Fitting a nanobody to the helical face of Fusobacterium SepF

A patch of exposed hydrocarbon bordered by charges sets a binder two chemical tasks: to cover the greasy part closely enough to exclude water, and to do so without stranding polar groups that have no partner. The cell division protein SepF from Fusobacterium offered such a site, on helices next to a long loop, and the binder was a nanobody.

Target sequence, possibly a single domain: MDCEIAFFKPERFEECLKYVGYLKENKYVHINLADVEENTKKRIMDFLSGAMFIQEGKIIYLGENIICTVPKNGKYFLEYENKLSKKDYPGSYDEEEEIIPIFRK

Starting nanobody: QVQLVESGGGLVQPGGSLRLSCAASGSISGISAMGWYRQAPGEQRESVASMFHNGFILYADSVKGRFTISRDNAKNTVALQMNSLKPEDTAVYYCHALQLQAGKGVEYWGQGTQVTVSS

Folding the sequences together gives this model.
């Protein structure tokens, strides 16, 4: 189906792998993380952040459990983007949070 | 700080193969993705292949099916097998690592290795 934005509510990490493909197609991906366990939320956010960085996209925060990926050169307006703090980042914004390195055994 | 050391570049005929290798050292905890960029003269640097911690791989469309990225966790290395090389693959190839911390990214780059595909 031809669309500019896709809406998902994953339960498991593996469901998020396809979201990176939509970004390559210049689509926005709206993700409701409310049904995701906290450790899995962290894994999803780390994965998507890296994918967005590599593909020059962005993640915007729409609420405690709601994010949207923005493709390269994607346009959007978020009234309170300038008012959001680091503490509103779902599942991962703490200096003590574990970082999962590529060279794990 | 993270240090990246590339090897394996060189001169090859069209249709040939090369294998690039990149070893990471230093404060490598927190590297979440590692891979390769390339830059031809007068062009912008572009992503070629990236491997994530969970094994997910991104390839540029221009190299899909010809290039394969792999890793060796025991040696903290990634490798890029480049097959069916074309003149348009000629570029300096840079190893790249992305270190993420709560949405903040730090990039590390190798020195670059020349790959030349010419008759």
């Amino acid at each position: 189906m031809d669309c500019e934005i896709a809406f998902f509510k994953p339960e498991r990490f593996e469901e998020c792998l396809k979201y990176v493909g939509y970004l390559k197609e210049n689509k926005y991906v709206h993700i409701n993380l409310a049904d995701v366990e906290e450790n899995t939320k962290k894994r999803i956010m780390d994965f998507l952040s890296g994918a967005m960085f590599i593909q020059e996209g962005k993640i915007i925060y729409l609420g405690e459990n709601i994010i949207c990926t923005v493709p390269k050169n994607g346009k959007y307006f978020l009234e309170y983007e300038n008012k959001l703090s680091k503490k509103d980042y779902p599942g991962s914004y703490d200096e003590e949070e574990e970082i999962i390195p590529i060279f794990r055994k | 700080q993270v240090q990246l050391v590339e090897s394996g570049g060189g001169l090859v005929q069209p249709g040939g193969s090369l294998r690039l290798s990149c070893a990471a050292s230093g404060s490598i905890s927190g590297i979440s993705a590692m891979g390769w960029y390339r830059q031809a003269p007068g062009e912008q640097r572009e992503s070629v292949a990236s491997m994530f911690h969970n094994g997910f791989i991104l390839y540029a469309d221009s190299v899909k099916g010809r290039f394969t990225i792999s890793r060796d966790n025991a040696k903290n290395t990634v490798a890029l097998q480049m097959n069916s090389l074309k003149p348009e693959d000629t570029a300096v190839y840079y190893c790249h690592a992305l270190q993420l911390q709560a949405g903040k990214g730090v990039e590390y780059w190798g020195q670059g290795t020349q790959v030349t595909v010419s008759s």

Every structure and binding outcome here was computed, and none came from an experiment. Numbering runs sequentially along each chain and follows no antibody scheme.

At the start, the nanobody's CDR2 residues F52, F56 and L58 covered a nonpolar patch that included target L17, V20, F47 and I54. CDR3 rested on target G50 and F53, CDR1 met target I102 and F103, and framework D61 formed a salt bridge with target K24. Each mutant was built on and compared with the template, meaning the best design so far. Mutations always refer to the nanobody.

1. I28W left predicted binding essentially unchanged. In CDR1, I28 had only grazed target P101 and F103, and the much larger tryptophan found no steady partner. Binder L58 also slipped off target I54, at no evident cost. The template stayed as it was.

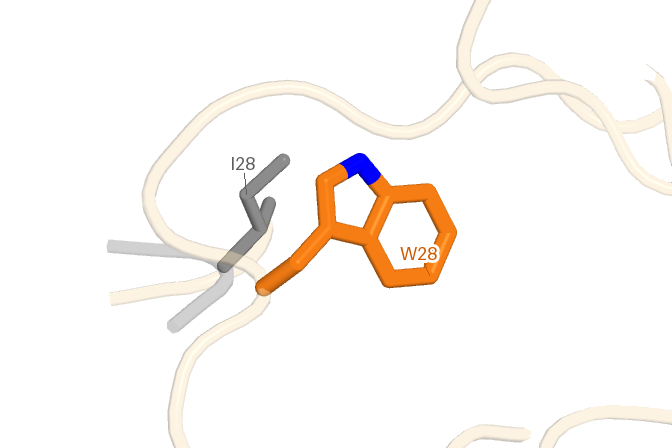
I28W with no target residue near enough to draw; in the close-ups, old side chains are gray, new ones orange and target residues blue. Throughout, dashed lines are the polar contacts of just the one model drawn; only those that persist from model to model count as bonds in the text.

2. S29R+L100E ranked far worse. S29 in CDR1 had brushed target P101, while L100 in CDR3 lay loosely by target D46, S49, G50 and I99. The mutant could not be placed with confidence. A glutamate near D46 may have been repelled, though the arginine could also have been responsible.

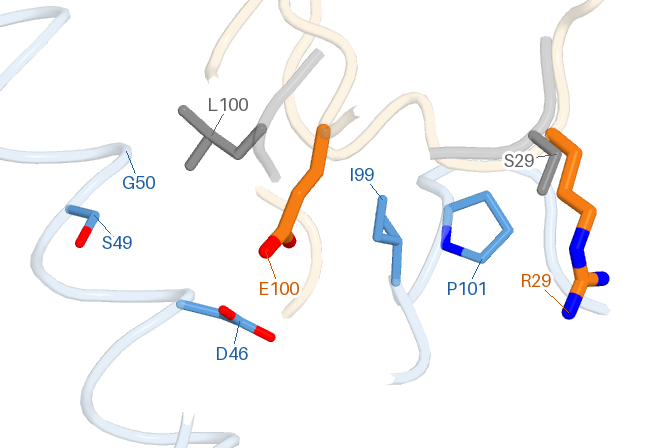
S29R+L100E overlaid on the template's pose, with target D46, S49, G50, I99 and P101.

3. With L100R+E107F, predicted binding was reduced. These CDR3 mutations put a positive charge near target D46 and replaced the glutamate that lay against target F53. Both might look complementary on paper, yet no reliable pose emerged, and their effects could not be separated.

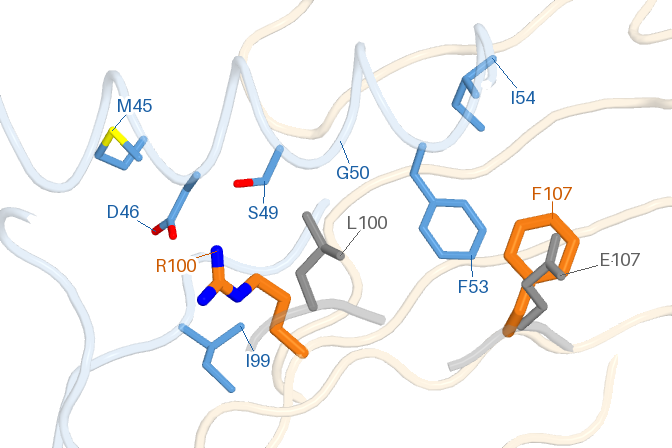
L100R+E107F overlaid on the template's pose, near target D46, S49, G50 and F53.

4. F52Q+H53Y had a strongly negative predicted effect. Binder F52 had covered target F47, G50, A51 and I54, and H53 had leaned on target I100. The binding mode became uncertain. Glycine and alanine leave a shallow spot on a helix that suits a flat ring, so a polar amide was probably a poor substitute, although the tyrosine may have contributed.

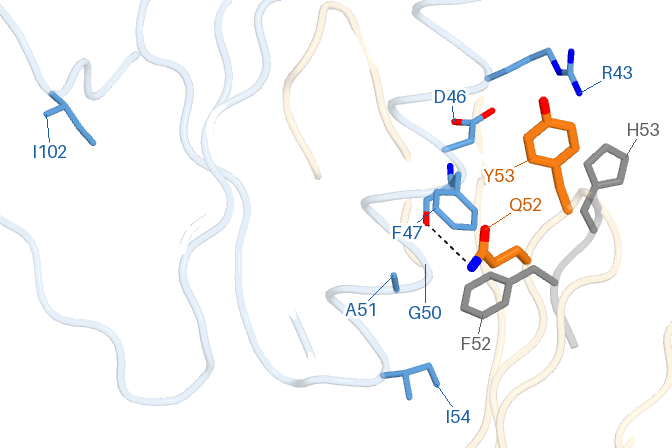
F52Q+H53Y beside target F47, G50, A51, I54 and I102.

5. The modelled interaction also became much weaker with F52Q+L58Q. Besides removing the ring, this replaced the leucine lying on target V20, I54 and Q55, and no dependable complex was predicted. Burying amides against hydrocarbon strips them of water without supplying new hydrogen bonds, a plausible cause here.

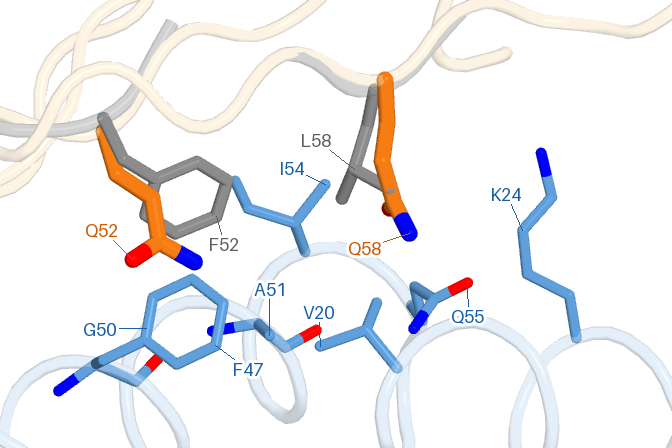
F52Q+L58Q overlaid on the template's pose, with target V20, F47, A51, I54 and Q55.

6. I28T+F56Y ranked about level with the template and was not adopted. Threonine, like tryptophan before it, made no lasting contact at position 28. The pose shifted, but binder Y56 sat on target L17, V20 and F47 just as phenylalanine had, suggesting that there was room for a hydroxyl.

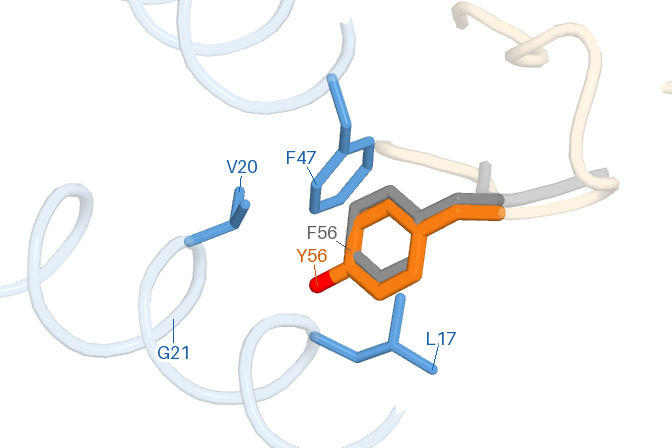
F56Y next to target L17, V20, G21 and F47.

7. F56Y+A102N improved predicted binding and became the template. Y56 again kept its partners. In CDR3, A102 had hardly reached target Y89 and Y93, whereas N102 hydrogen-bonded to Y89 through its own backbone and also to the backbone of Y93. Binder H53 gained contact with target I102, while L58 lost target I54. The new bonds to the loop offer a likely explanation, but A102N was never tested alone.

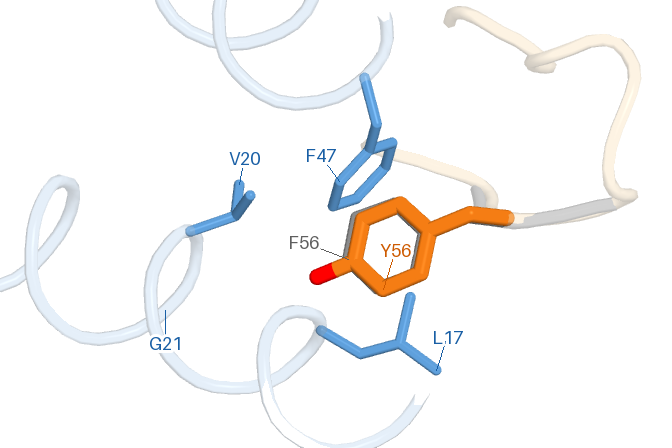
F56Y among target L17, V20, G21 and F47.

8. L58I+L100V made the modelled interaction stronger, and both mutations were carried forward. Isoleucine kept leucine's contacts with target V20 and Q55 and added A51, perhaps because its branching fitted the helix surface better. The shorter V100 gave up firm contact with target S49 and only skimmed D46, S49 and G50. Either mutation could have supplied the gain.

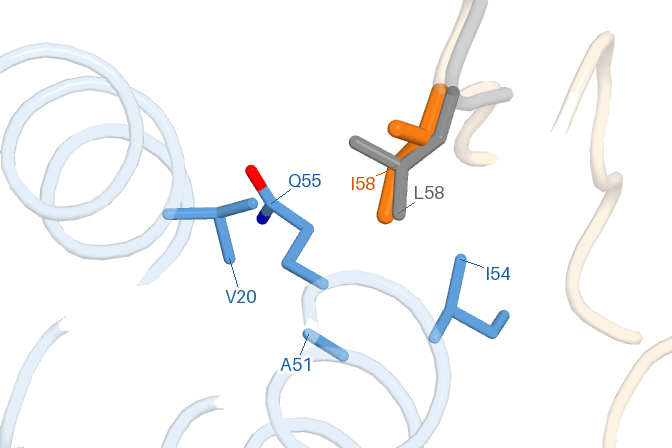
L58I with target V20, A51, I54 and Q55.

9. Predicted binding fell sharply for N54P+Y59K. In CDR2, N54 had lightly touched target F13 and F47, and the backbone of Y59 had hydrogen-bonded to target K24. No pose could be trusted afterward. Proline may have distorted the loop, or the new lysine may have been unwelcome near K24, which already had binder K64 close by.

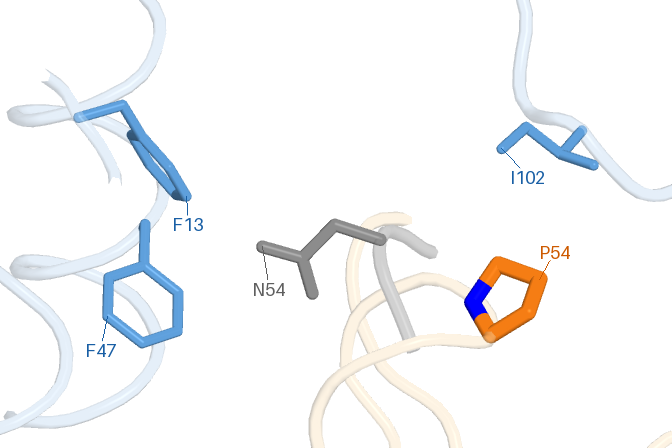
N54P overlaid on the template's pose, near target F13, F47 and I102.

10. Y56R+L98S ranked far below the template. It removed both the ring on target L17, V20 and F47 and the CDR3 leucine on target G50, F53 and I54, leaving no well-defined complex. A charged chain and a small hydroxyl group presumably covered these nonpolar surfaces poorly.

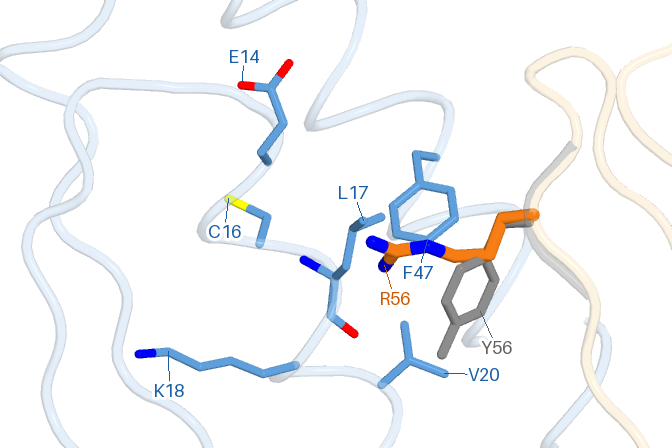
Y56R overlaid on the template's pose, with target E14, L17, K18, V20 and F47.

11. For A33I+I58Y, the predicted effect was strongly negative. A33 in CDR1 had just reached target I54, and I58 had fitted against target V20, A51 and Q55. Both replacements were larger, and the mutant had no convincing placement. Crowding against the helices is a reasonable guess.

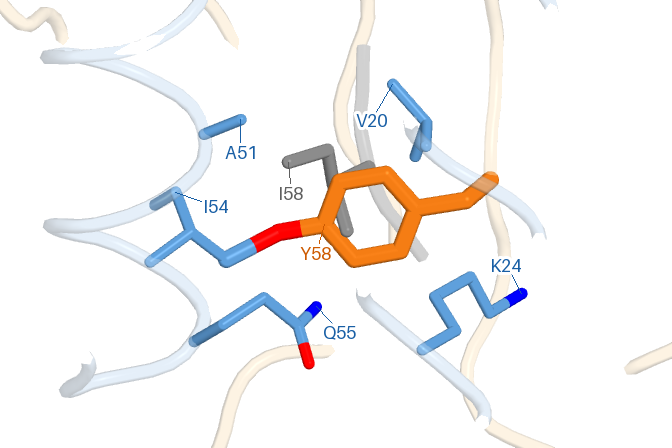
I58Y beside target V20, K24, A51, I54 and Q55.

12. E107L alone greatly reduced predicted binding. Binder E107 had rested on target F53, and leucine might seem the more natural partner for a ring, but the pose became unreliable. That contact does not explain the result; the glutamate may have helped to shape CDR3.

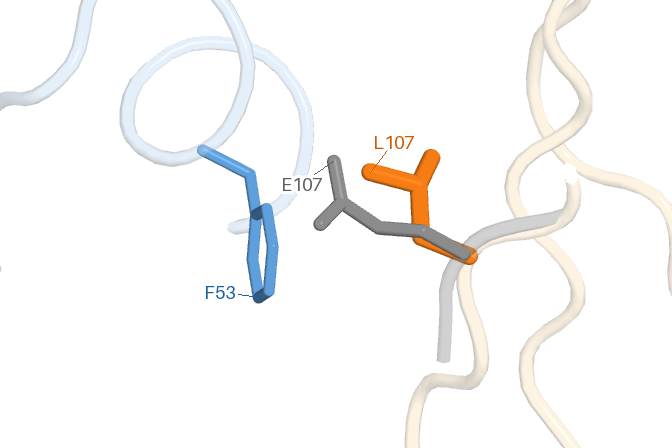
E107L overlaid on the template's pose, next to target F53.

13. S29G+A33N made the modelled interaction much weaker. Binder S29 had no steady partner by then, and A33 only grazed target I54, yet the mutant lacked a credible pose. Glycine may have loosened CDR1, or asparagine, like isoleucine earlier, may have been too large for position 33.

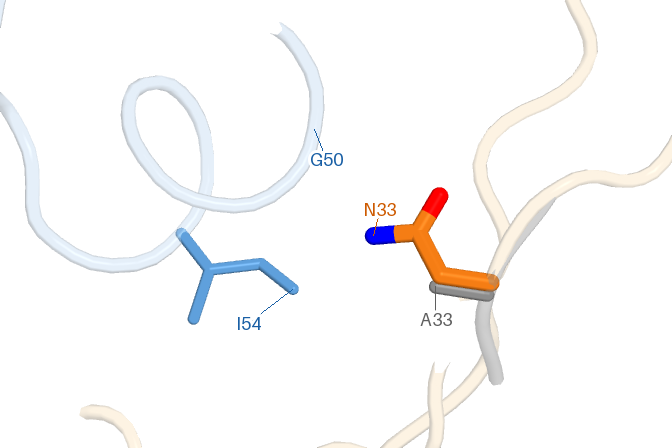
A33N overlaid on the template's pose, near target G50 and I54.

14. H53N ranked better and became the template. The CDR2 histidine had only a faint contact with target I102, and asparagine had no steady one. The pose shifted, however, bringing binder V100 onto target D46 and letting N102 hydrogen-bond to target K42. The benefit therefore seemed indirect, with the smaller side chain perhaps allowing CDR3 to settle differently.

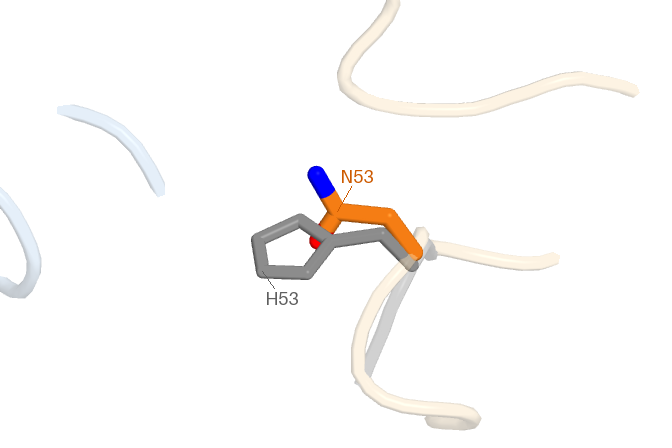
H53N, with the old binder overlaid on the new pose and no target residue close enough to draw.

15. Q101S+E107I had a negative predicted effect. In CDR3, serine lost the slight contact of Q101 with target D46, the pose moved, and binder N102 lost its bond to target K42. I107 still lay on target F53, so preserving that contact was not enough to match the template.

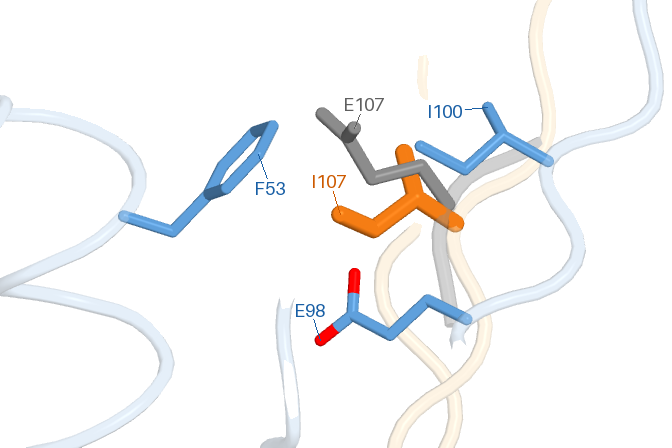
E107I with target F53, E98 and I100, the old binder overlaid on the new pose.

16. Predicted binding improved with Q101F+G105V, and the pair was kept. Q101 had brushed target D46, and G105 had skimmed target I102 and F103. In a shifted pose, F101 lay against target Y93 and V105 against target F53, giving CDR3 new nonpolar contacts with aromatic rings. Binder Y37 also gained target I54, and N54 gained target F13. Together these apparently outweighed the loss of F52's contact with target I54 and N102's bond to target K42, as well as the approach of binder R71 to the like-charged target R104.

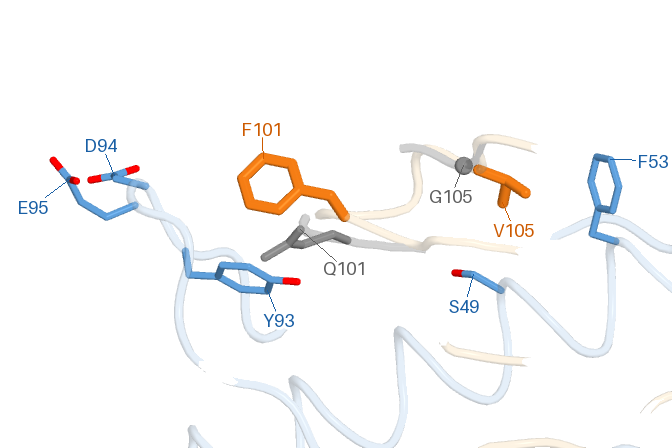
Q101F+G105V with target S49, F53, Y93, D94 and E95, the old binder overlaid on the new pose.

17. I31V+F52L ranked far worse. In CDR1, valine lost the light contacts of I31 with target P101 and I102. Binder L52 held target F47 but no longer covered G50 and A51. As the pose shifted, binder Y37 left target I54 and Y56 left target L17, although R71 moved away from target R104. Position 52 seemed to need a broad ring beyond mere hydrophobicity, but I31V may have shared the cost.

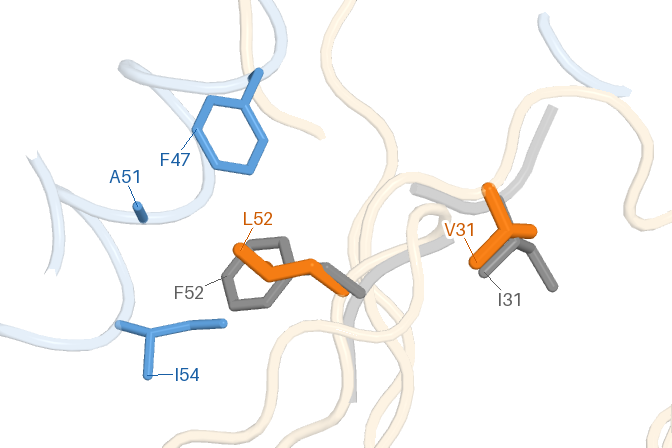
I31V+F52L with target F47, A51 and I54, the old binder overlaid on the new pose.

The best design was mutant 16, carrying H53N+F56Y+L58I+L100V+Q101F+A102N+G105V. It ranked far better than the starting nanobody, and its interface was predicted with confidence.

Final nanobody: QVQLVESGGGLVQPGGSLRLSCAASGSISGISAMGWYRQAPGEQRESVASMFNNGYIIYADSVKGRFTISRDNAKNTVALQMNSLKPEDTAVYYCHALQVFNGKVVEYWGQGTQVTVSS

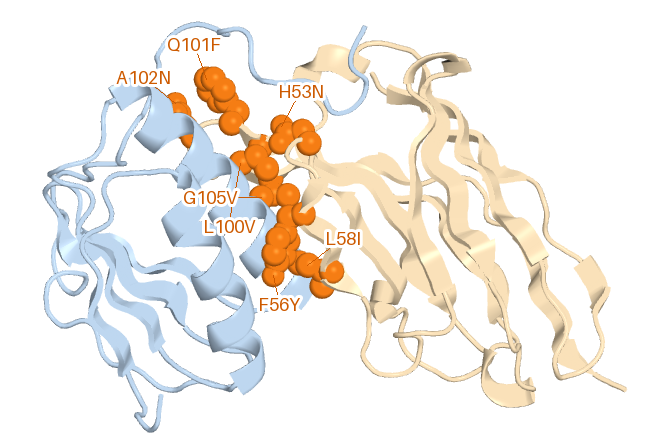
The final complex, with the target pale blue, the binder pale orange and the side chains that differ from the start as orange spheres.

Against this target, the predictions favored a closely fitted nonpolar core on the helices. On the binder, that meant phenylalanine at 52 over target F47, G50 and A51, phenylalanine or tyrosine at 56 on target L17, V20 and F47, and medium aliphatic side chains at 58 and 98 beside target I54. In CDR3 they favored valine at 100 and 105, a ring at 101 against target Y93, and asparagine at 102 to bond with the loop backbone. They also favored asparagine over histidine at 53 and retention of E107. Binder M34 on target F103 and D61 with target K24 persisted but were never mutated.

The predictions disfavored polar or charged replacements in the core, a charge at 100, extra bulk at 33 or 58, the combination of proline at 54 with lysine at 59, and hydrophobic substitutes for E107. Only H53N and E107L among these changes were tested singly, so the other preferences remain inferences from pairs.